A binder for this site on acireductone dioxygenase (Fe(2+)-requiring), from Rhipicephalinae ticks, faced a surface of mixed chemistry. Methionines and aromatic rings lay among acidic side chains, so covering the nonpolar groups risked stripping water from the charged ones.

Target sequence: MVPKPDNKLTAWYVNEPDKVLDAQRIKQIIGDGAEFYETSSYEDAVAVLECIRQRKKIRYEDRLHLSPHKDDYVSMTDMFRREHKHPDEEVRYFERGTGFLDVRDKSDRWLRVQVQAGHLLVLPPQIYHRFSPATQQEEIVVHRLFEDVDTWTADFRDEEGDSSN

Starting nanobody (VHH): DVQLVESGGGLVQPGGSLRLSCAASGFTFSRYNMGWFRQAPGKEREFIGAIDHIFGIPFYAVSVKGRFTISRDNSKNTLYLQMNSLRPEDTAVYYCAATLSTRFSEPYYLYWGQGTLVTVSS

Folding the sequences together gives this model.
């Protein structure tokens, strides 16, 4: 097997950017229900996604395209930067681009996970997170997969609870 | 009075394409999230996809993903369903529906069209 370019999943606490963590440590921090896959080709990604669809009983999907060439890029990226959660688990597969998926740990600290093309992540239910492209010129294509139709809507963080997507 | 009127249904061969339209009147279309449902004979009504009103982001049931495309044109108060690679199991009455809710399951839709029949057979 010929090694592929490095697509390892890495993270760091936002206030400790020099201490880079690997996927094993990220899973330990996020906890039960988190899954990560570092796919090395389109065929590998397709195979992983099909297994996930069956095992997670995926019934609904979208394809989110954040493009700096579209009029809505700033407003869409601003929305995804808002801290939010989903009532059930969400699968994200990154088809294009590099971004930061920030996740709250159990002590409510920001863990910044660097995601890129080929990464597939399963986020547990009710975990607060936010997303931004790596730069304001980064094009992102991400597929989101859900079992429950109502998982598509985000619950934004505040005292009274309010959500929109 | 609120109306949603589906059109574009008909008979098509397997592998064919159809484009359904849903013309809306009597409400501010651009403020509503829109959904498509279908009901095959003898079966319960099935959610097949929806599109939000803010960014026009669609999402789909896996049974139609990659074959169907939902879009909207707020200037024409019209919702669309482009159906490609049609199969006999796509035979159903297709309904559009409108909601103000951020929830997309069937009870949250306020307004429903009367449906348009799509028949896929050789």
């Amino acid at each position: 097997m010929v090694p592929k370019p490095d697509n390892k999943l890495t993270a760091w606490y936002v206030n400790e950017p020099d201490k880079v963590l690997d996927a094993q440590r990220i899973k330990q921090i996020i906890g039960d229900g988190a899954e990560f896959y570092e796919t090395s080709s389109y065929e590998d990604a397709v195979a992983v996604l099909e297994c996930i669809r069956q095992r997670k009983k995926i019934r609904y999907e979208d394809r989110l395209h954040l493009s700096p060439h579209k009029d809505d890029y700033v407003s869409m990226t601003d929305m995804f930067r808002r801290e939010h959660k989903h009532p059930d688990e969400e699968v994200r597969y990154f088809e294009r681009g590099t971004g930061f998926l920030d996740v709250r740990d159990k002590s409510d600290r920001w863990l910044r996970v660097q995601v890129q093309a080929g990464h597939l992540l399963v986020l547990p239910p009710q975990i607060y997170h936010r997303f931004s492209p790596a730069t304001q010129q980064e094009e992102i294509v991400v597929h989101r997969l859900f079992e429950d139709v109502d998982t598509w809507t985000a619950d934004f963080r505040d005292e009274e609870g309010d959500s929109s997507n | 009075d609120v109306q949603l009127v589906e059109s574009g249904g008909g008979l098509v061969q397997p592998g064919g394409s159809l484009r359904l339209s849903c013309a809306a009147s009597g409400f501010t279309f651009s403020r509503y999230n829109m959904g498509w449902f279908r009901q095959a004979p003898g079966k319960e009504r099935e959610f097949i996809g929806a599109i939000d009103h803010i960014f026009g982001i669609p999402f789909y049931a896996v049974s139609v993903k990659g074959r169907f495309t939902i879009s909207r044109d707020n200037s024409k108060n019209t919702l669309y369903l482009q159906m490609n690679s049609l199969r006999p199991e796509d035979t159903a009455v297709y309904y559009c529906a409108a909601t103000l809710s951020t929830r997309f399951s069937e009870p949250y839709y306020l307004y429903w069209g009367q449906g348009t029949l799509v028949t896929v057979s050789s």

All structures and outcomes here were predicted by computation, and none came from a binding measurement. Numbering is sequential along each chain and follows no antibody scheme.

Initially, the binder's framework residues Y60 and V62 formed backbone hydrogen bonds with target strand residues E61 and R59, respectively. CDR2 reached the target helix bearing M76 and M79, while CDR3 met the target loop containing D150, W152 and T153. Each variant was built from and compared with the best design so far, called the working design.

## Variant 1: P58→R/T102→N

In the binder, P58 of CDR2 grazed target D62, while T102 of CDR3 lay against target T153 and made a backbone hydrogen bond with it. The variant scored above the start and became the working design.

N102 preserved both interactions, and R58 brushed target D62 and R63. Binder R103 gained a salt bridge to target D155, although binder D52 loosened against target W152. The bridge may have helped, but neither substitution could be credited alone.

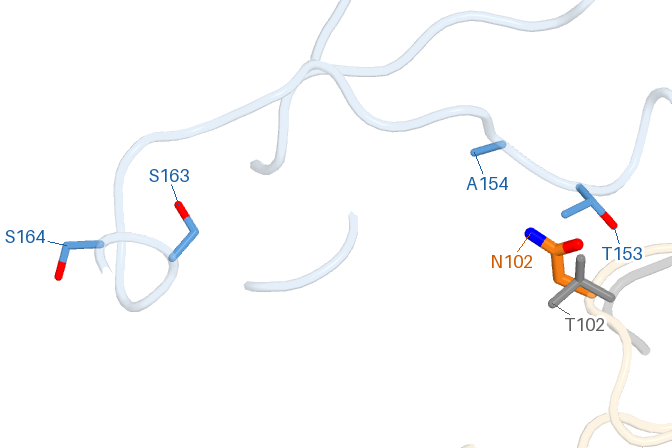
T102→N near target T153 and A154, with the old side chain in gray, the new one in orange and target residues in blue. Dashes in these pictures mark polar contacts in a single prediction; a bond that most other predictions lack is treated as absent in the text.

## Variant 2: F59→S/R103→P

F59 of CDR2 touched target Y60, E61, D62, V149 and W152; R103 of CDR3 contacted target D150 and paired with D155. The predicted effect was strongly negative.

No reliable binding pose emerged. Serine probably left a gap where the ring had spanned strand and loop, while proline removed a charge and may have distorted CDR3.

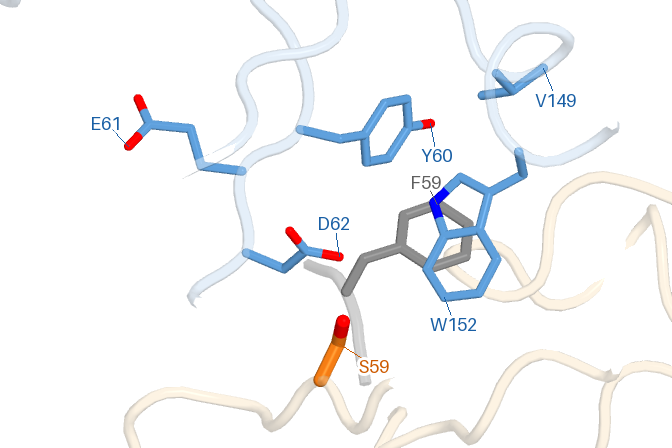
F59→S among target Y60, E61, D62, V149 and W152.

## Variant 3: R58→G/N102→H

Binder R58 only skimmed target D62 and R63, whereas N102 rested on target T153 with a backbone hydrogen bond. This pair underperformed in silico and was dropped.

Both replacements retained those contacts, but the bridge from binder R103 to target D155 disappeared. That loss, or the added flexibility of glycine, could have been responsible.

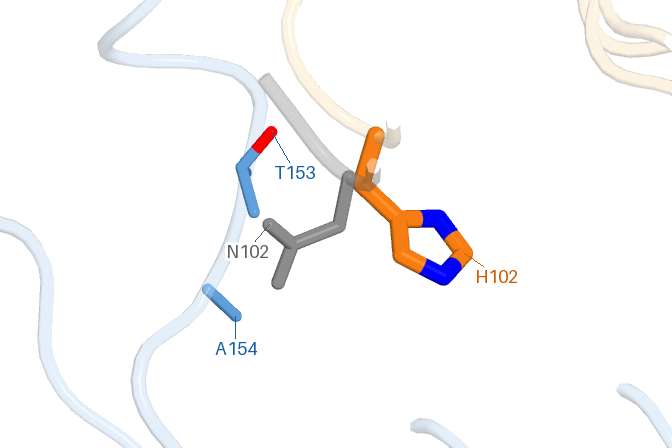
N102→H beside target T153 and A154.

## Variant 4: R58→H/S105→Y

Binder R58 lay at the interface margin, while S105 of CDR3 made backbone and side-chain hydrogen bonds with target D150. The variant was expected to be a much weaker binder.

H58 grazed target D62, and Y105 leaned on target V149. The bonds to target D150 were lost, including one from neighboring binder F104. Tyrosine also has a hydroxyl, but probably held it too far out to replace serine's.

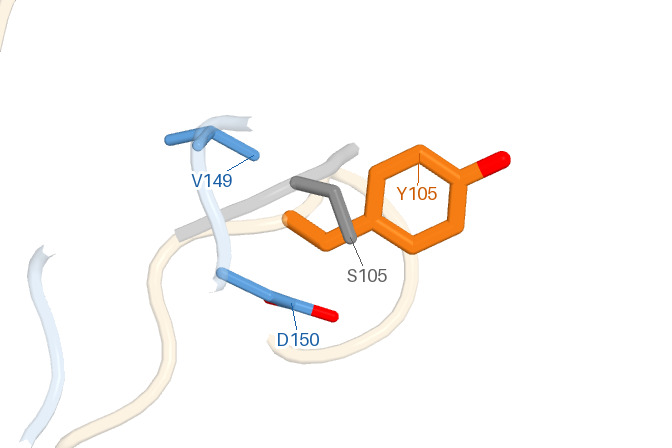
S105→Y beside target V149 and D150.

## Variant 5: F55→E/S105→Y

F55 of CDR2 covered target helix residues S75, M76 and M79, and binder S105 hydrogen-bonded to target D150. The combination scored far below the working design.

The nanobody could not be placed with confidence. A carboxylate would suit the methionines poorly, but its cost could not be separated from that of S105→Y.

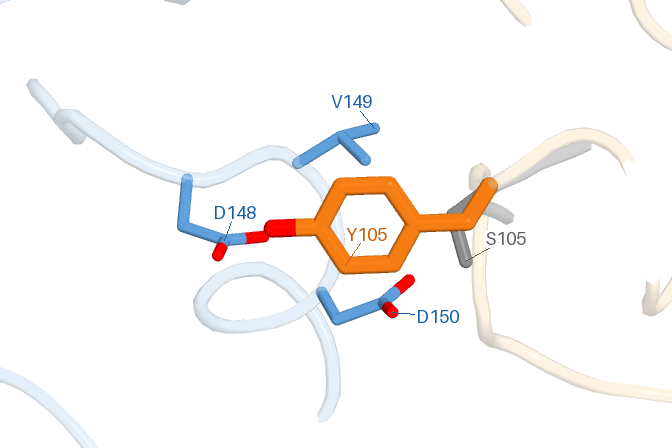
S105→Y laid onto the earlier design's pose, near target D148, V149 and D150.

## Variant 6: I57→M/R103→N

I57 of CDR2 nestled among target L64, M76 and W152, while binder R103 engaged target D150 and D155. The variant underperformed badly in silico.

Its pose was too uncertain for contacts to be assigned. Flexible methionine may have fitted less snugly than branched isoleucine, and neutral asparagine could not form a salt bridge.

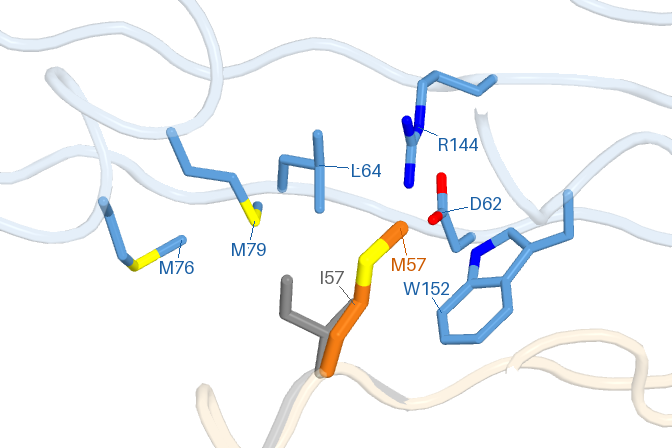
I57→M superimposed on the earlier design's pose, with target residues including L64, M76 and W152.

## Variant 7: F59→H/S105→Y

Binder F59 spanned the target's strand and loop, and binder S105 held target D150. Replacing both had a large negative predicted effect.

No dependable complex was obtained. The smaller, more polar histidine may have matched target V149 and W152 poorly, although S105→Y again confounded the comparison.

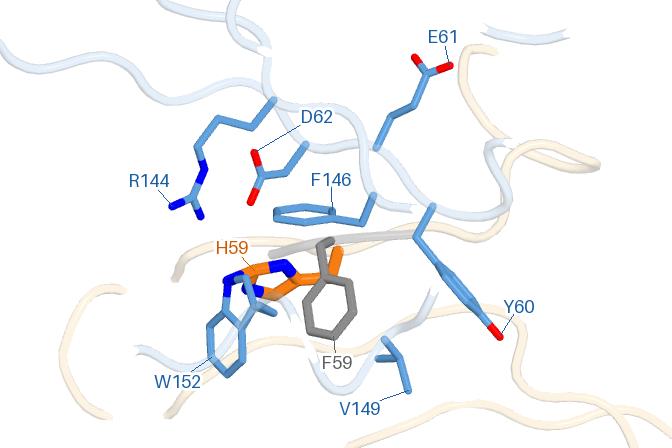
F59→H amid target residues including Y60, D62, F146, V149 and W152.

## Variant 8: I57→P/F59→Y

Binder I57 and F59 both touched target W152, with I57 also reaching target L64 and M76. A far weaker binder was predicted.

The binding geometry remained unresolved. Proline could have bent the CDR2 backbone, and tyrosine's extra hydroxyl may have lacked room or a partner.

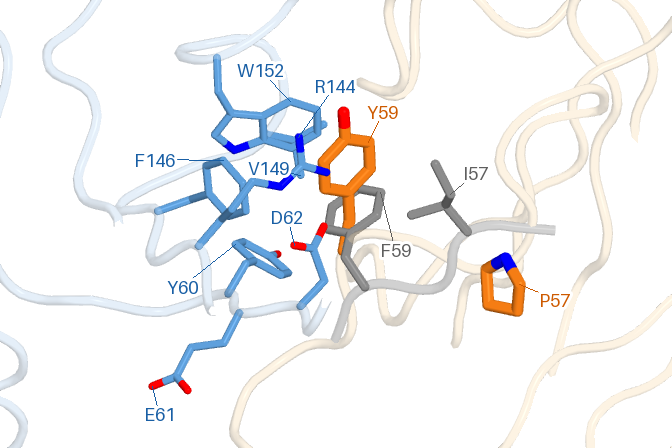
I57→P/F59→Y with target residues including Y60, D62, V149 and W152.

## Variant 9: R31→S/D52→E

R31 of CDR1 had no persistent target contact, and D52 of CDR2 scarcely reached target W152. The variant outperformed the working design in silico, and both substitutions were kept.

S31 remained unengaged, but E52 now lay against target W152, plausibly through the reach of its extra methylene. Binder I57 added contact with target D62; binder N102 gained target W152 but lost its backbone hydrogen bond to T153. Fuller coverage of the tryptophan was a likely benefit, though S31 may also have contributed.

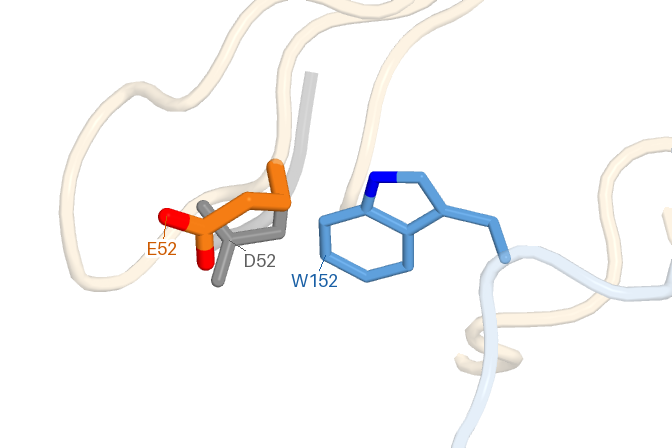
D52→E beside target W152.

## Variant 10: I54→T/N102→D

I54 of CDR2 had no regular partner on the target, while binder N102 touched target W152 and T153. The predicted effect was positive, making this the new working design.

T54 stayed free and D102 kept the same neighbors, so the contacts did not explain the gain.

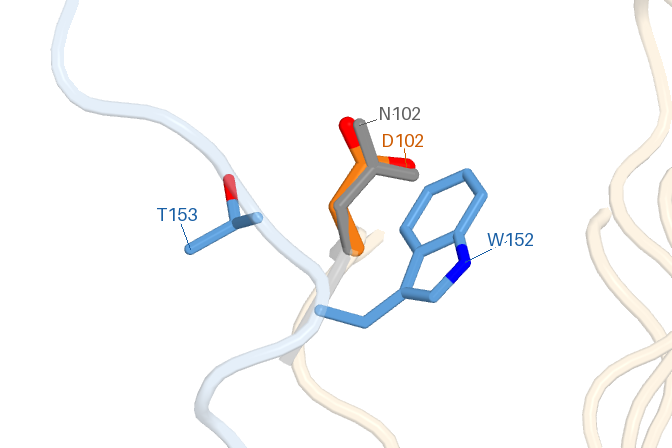
N102→D beside target W152 and T153.

## Variant 11: I57→Y/F59→H

Binder I57 now contacted target D62, L64, M76 and W152, and binder F59 met target Y60, D62, F146, V149 and W152. The variant scored far below the working design.

It yielded no trustworthy pose. Tyrosine may have crowded the space that isoleucine filled, while histidine again made position 59 more polar.

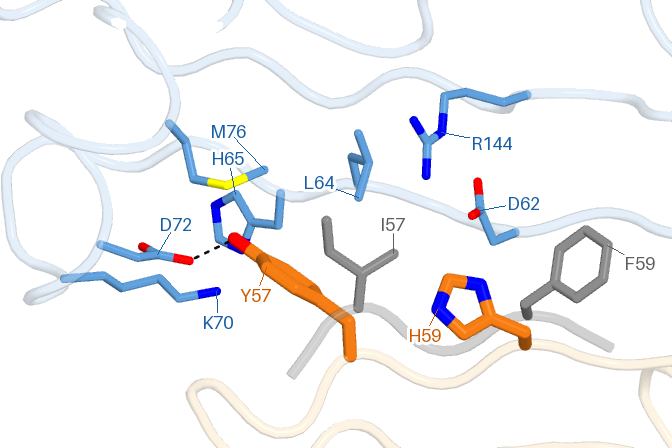
I57→Y/F59→H with target residues including D62, L64 and M76.

## Variant 12: S105→K/Y108→S

In CDR3, S105 hydrogen-bonded to target D150, which Y108 touched only lightly. The result was expected to be a weaker binder and was set aside.

K105 formed salt bridges with target D148 and D150 and contacted V149, while S108 had no lasting contact. Binder D102 exchanged its packing on target W152 and T153 for a backbone hydrogen bond to T153, and binder R103 lost its packing against target D150. The new charge pairs apparently did not repay the lost packing and serine hydrogen bonds.

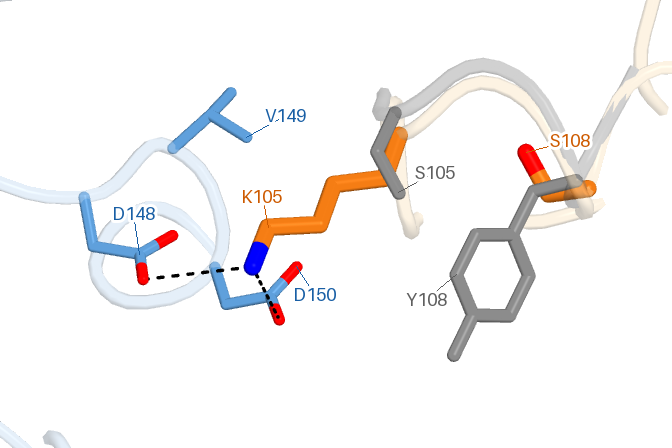
S105→K/Y108→S near target D148, V149 and D150.

## Variant 13: E52→L/I57→W

Binder E52 and I57 shared target W152, and I57 also met target D62, L64 and M76. The variant underperformed by a wide margin in silico.

Both replacements still touched target W152, and binder D102 gained a backbone hydrogen bond to target T153. W57 kept target M76 but traded D62 and L64 for M79 and F80, suggesting that the bulky ring could not settle against the strand. Removing the charge at binder position 52 may also have mattered.

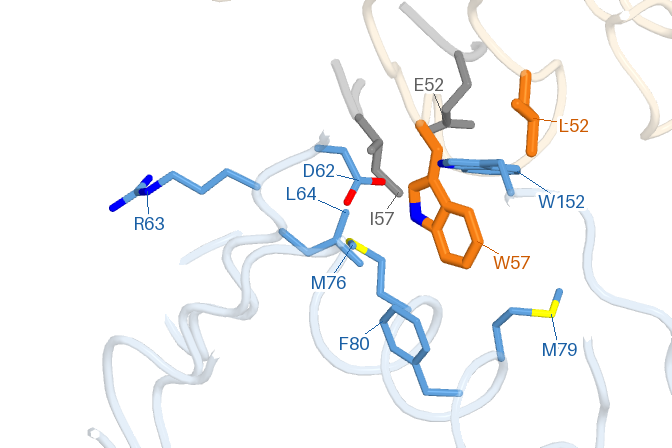
E52→L/I57→W with target residues including L64, M76, M79, F80 and W152.

## Variant 14: S31→K/R58→P

Binder S31 had no stable target contact, and R58 merely brushed target E61, D62 and R63. The predicted effect was sharply negative.

K31 remained unengaged, and the restored proline grazed target D62. Binder I57, F59 and D102 lost packing against target D62, Y60 and W152, respectively, although D102 gained a backbone hydrogen bond to target T153. Proline may have displaced its neighbors by constraining the backbone, but its effect was not isolated from the lysine's.

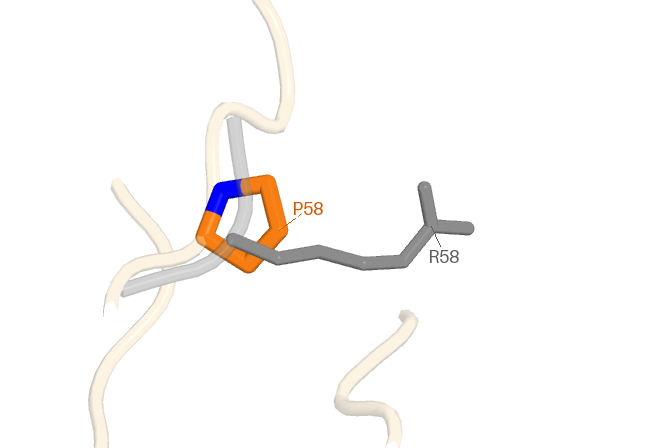
R58→P, with no target residue near enough to be drawn.

## Variant 15: F55→S/F104→Y

Binder F55 covered target D72, S75, M76 and M79; F104 of CDR3 lay on target W152 and made a backbone hydrogen bond to D150. The variant scored far below the working design.

No convincing arrangement of the complex emerged. Serine probably left the helix uncovered, and the added hydroxyl at position 104 may have disturbed packing near the tryptophan.

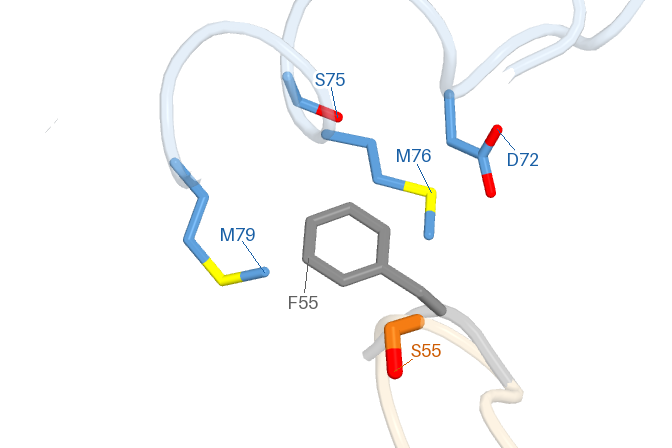
F55→S laid onto the earlier design's pose, facing target D72, S75, M76 and M79.

## The resulting design

Variant 10 was the best overall and was expected to be a much stronger binder than the start. It carried R31→S/D52→E/I54→T/P58→R/T102→D, and its interface was modelled with confidence.

Final sequence: DVQLVESGGGLVQPGGSLRLSCAASGFTFSSYNMGWFRQAPGKEREFIGAIEHTFGIRFYAVSVKGRFTISRDNSKNTLYLQMNSLRPEDTAVYYCAATLSDRFSEPYYLYWGQGTLVTVSS

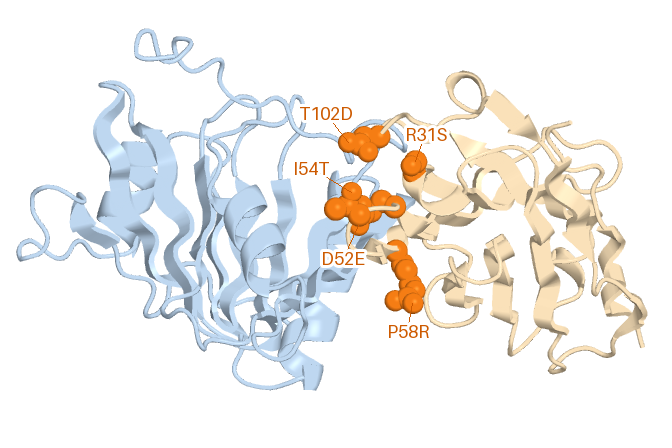
The whole final complex, with the target in pale blue, the binder in pale orange and side chains that differ from the start as orange spheres.

Because substitutions came in pairs, preferences at single positions remained inferences. The predictions favored a hydrophobic CDR2 face: aromatic F55 over the target's methionines, compact, branched I57 beside target L64, and F59 between strand and loop. They also favored surrounding target W152 with binder E52, I57, F59, D102 and F104, and keeping small, hydrogen-bonding S105 and long, basic R103 beside target D150. The framework's backbone pairing, binder F47 against target Y60 and V149, and the salt bridge from binder K65 to target E61 persisted but were never varied.

The predictions disfavored variants with more polar residues at binder positions 55 or 59, rings or methionine at 57, large side chains at 105, or proline at 57, 58 or 103. Overall, they favored closely fitted nonpolar packing bordered by hydrogen bonds to the target's strand and acidic loop.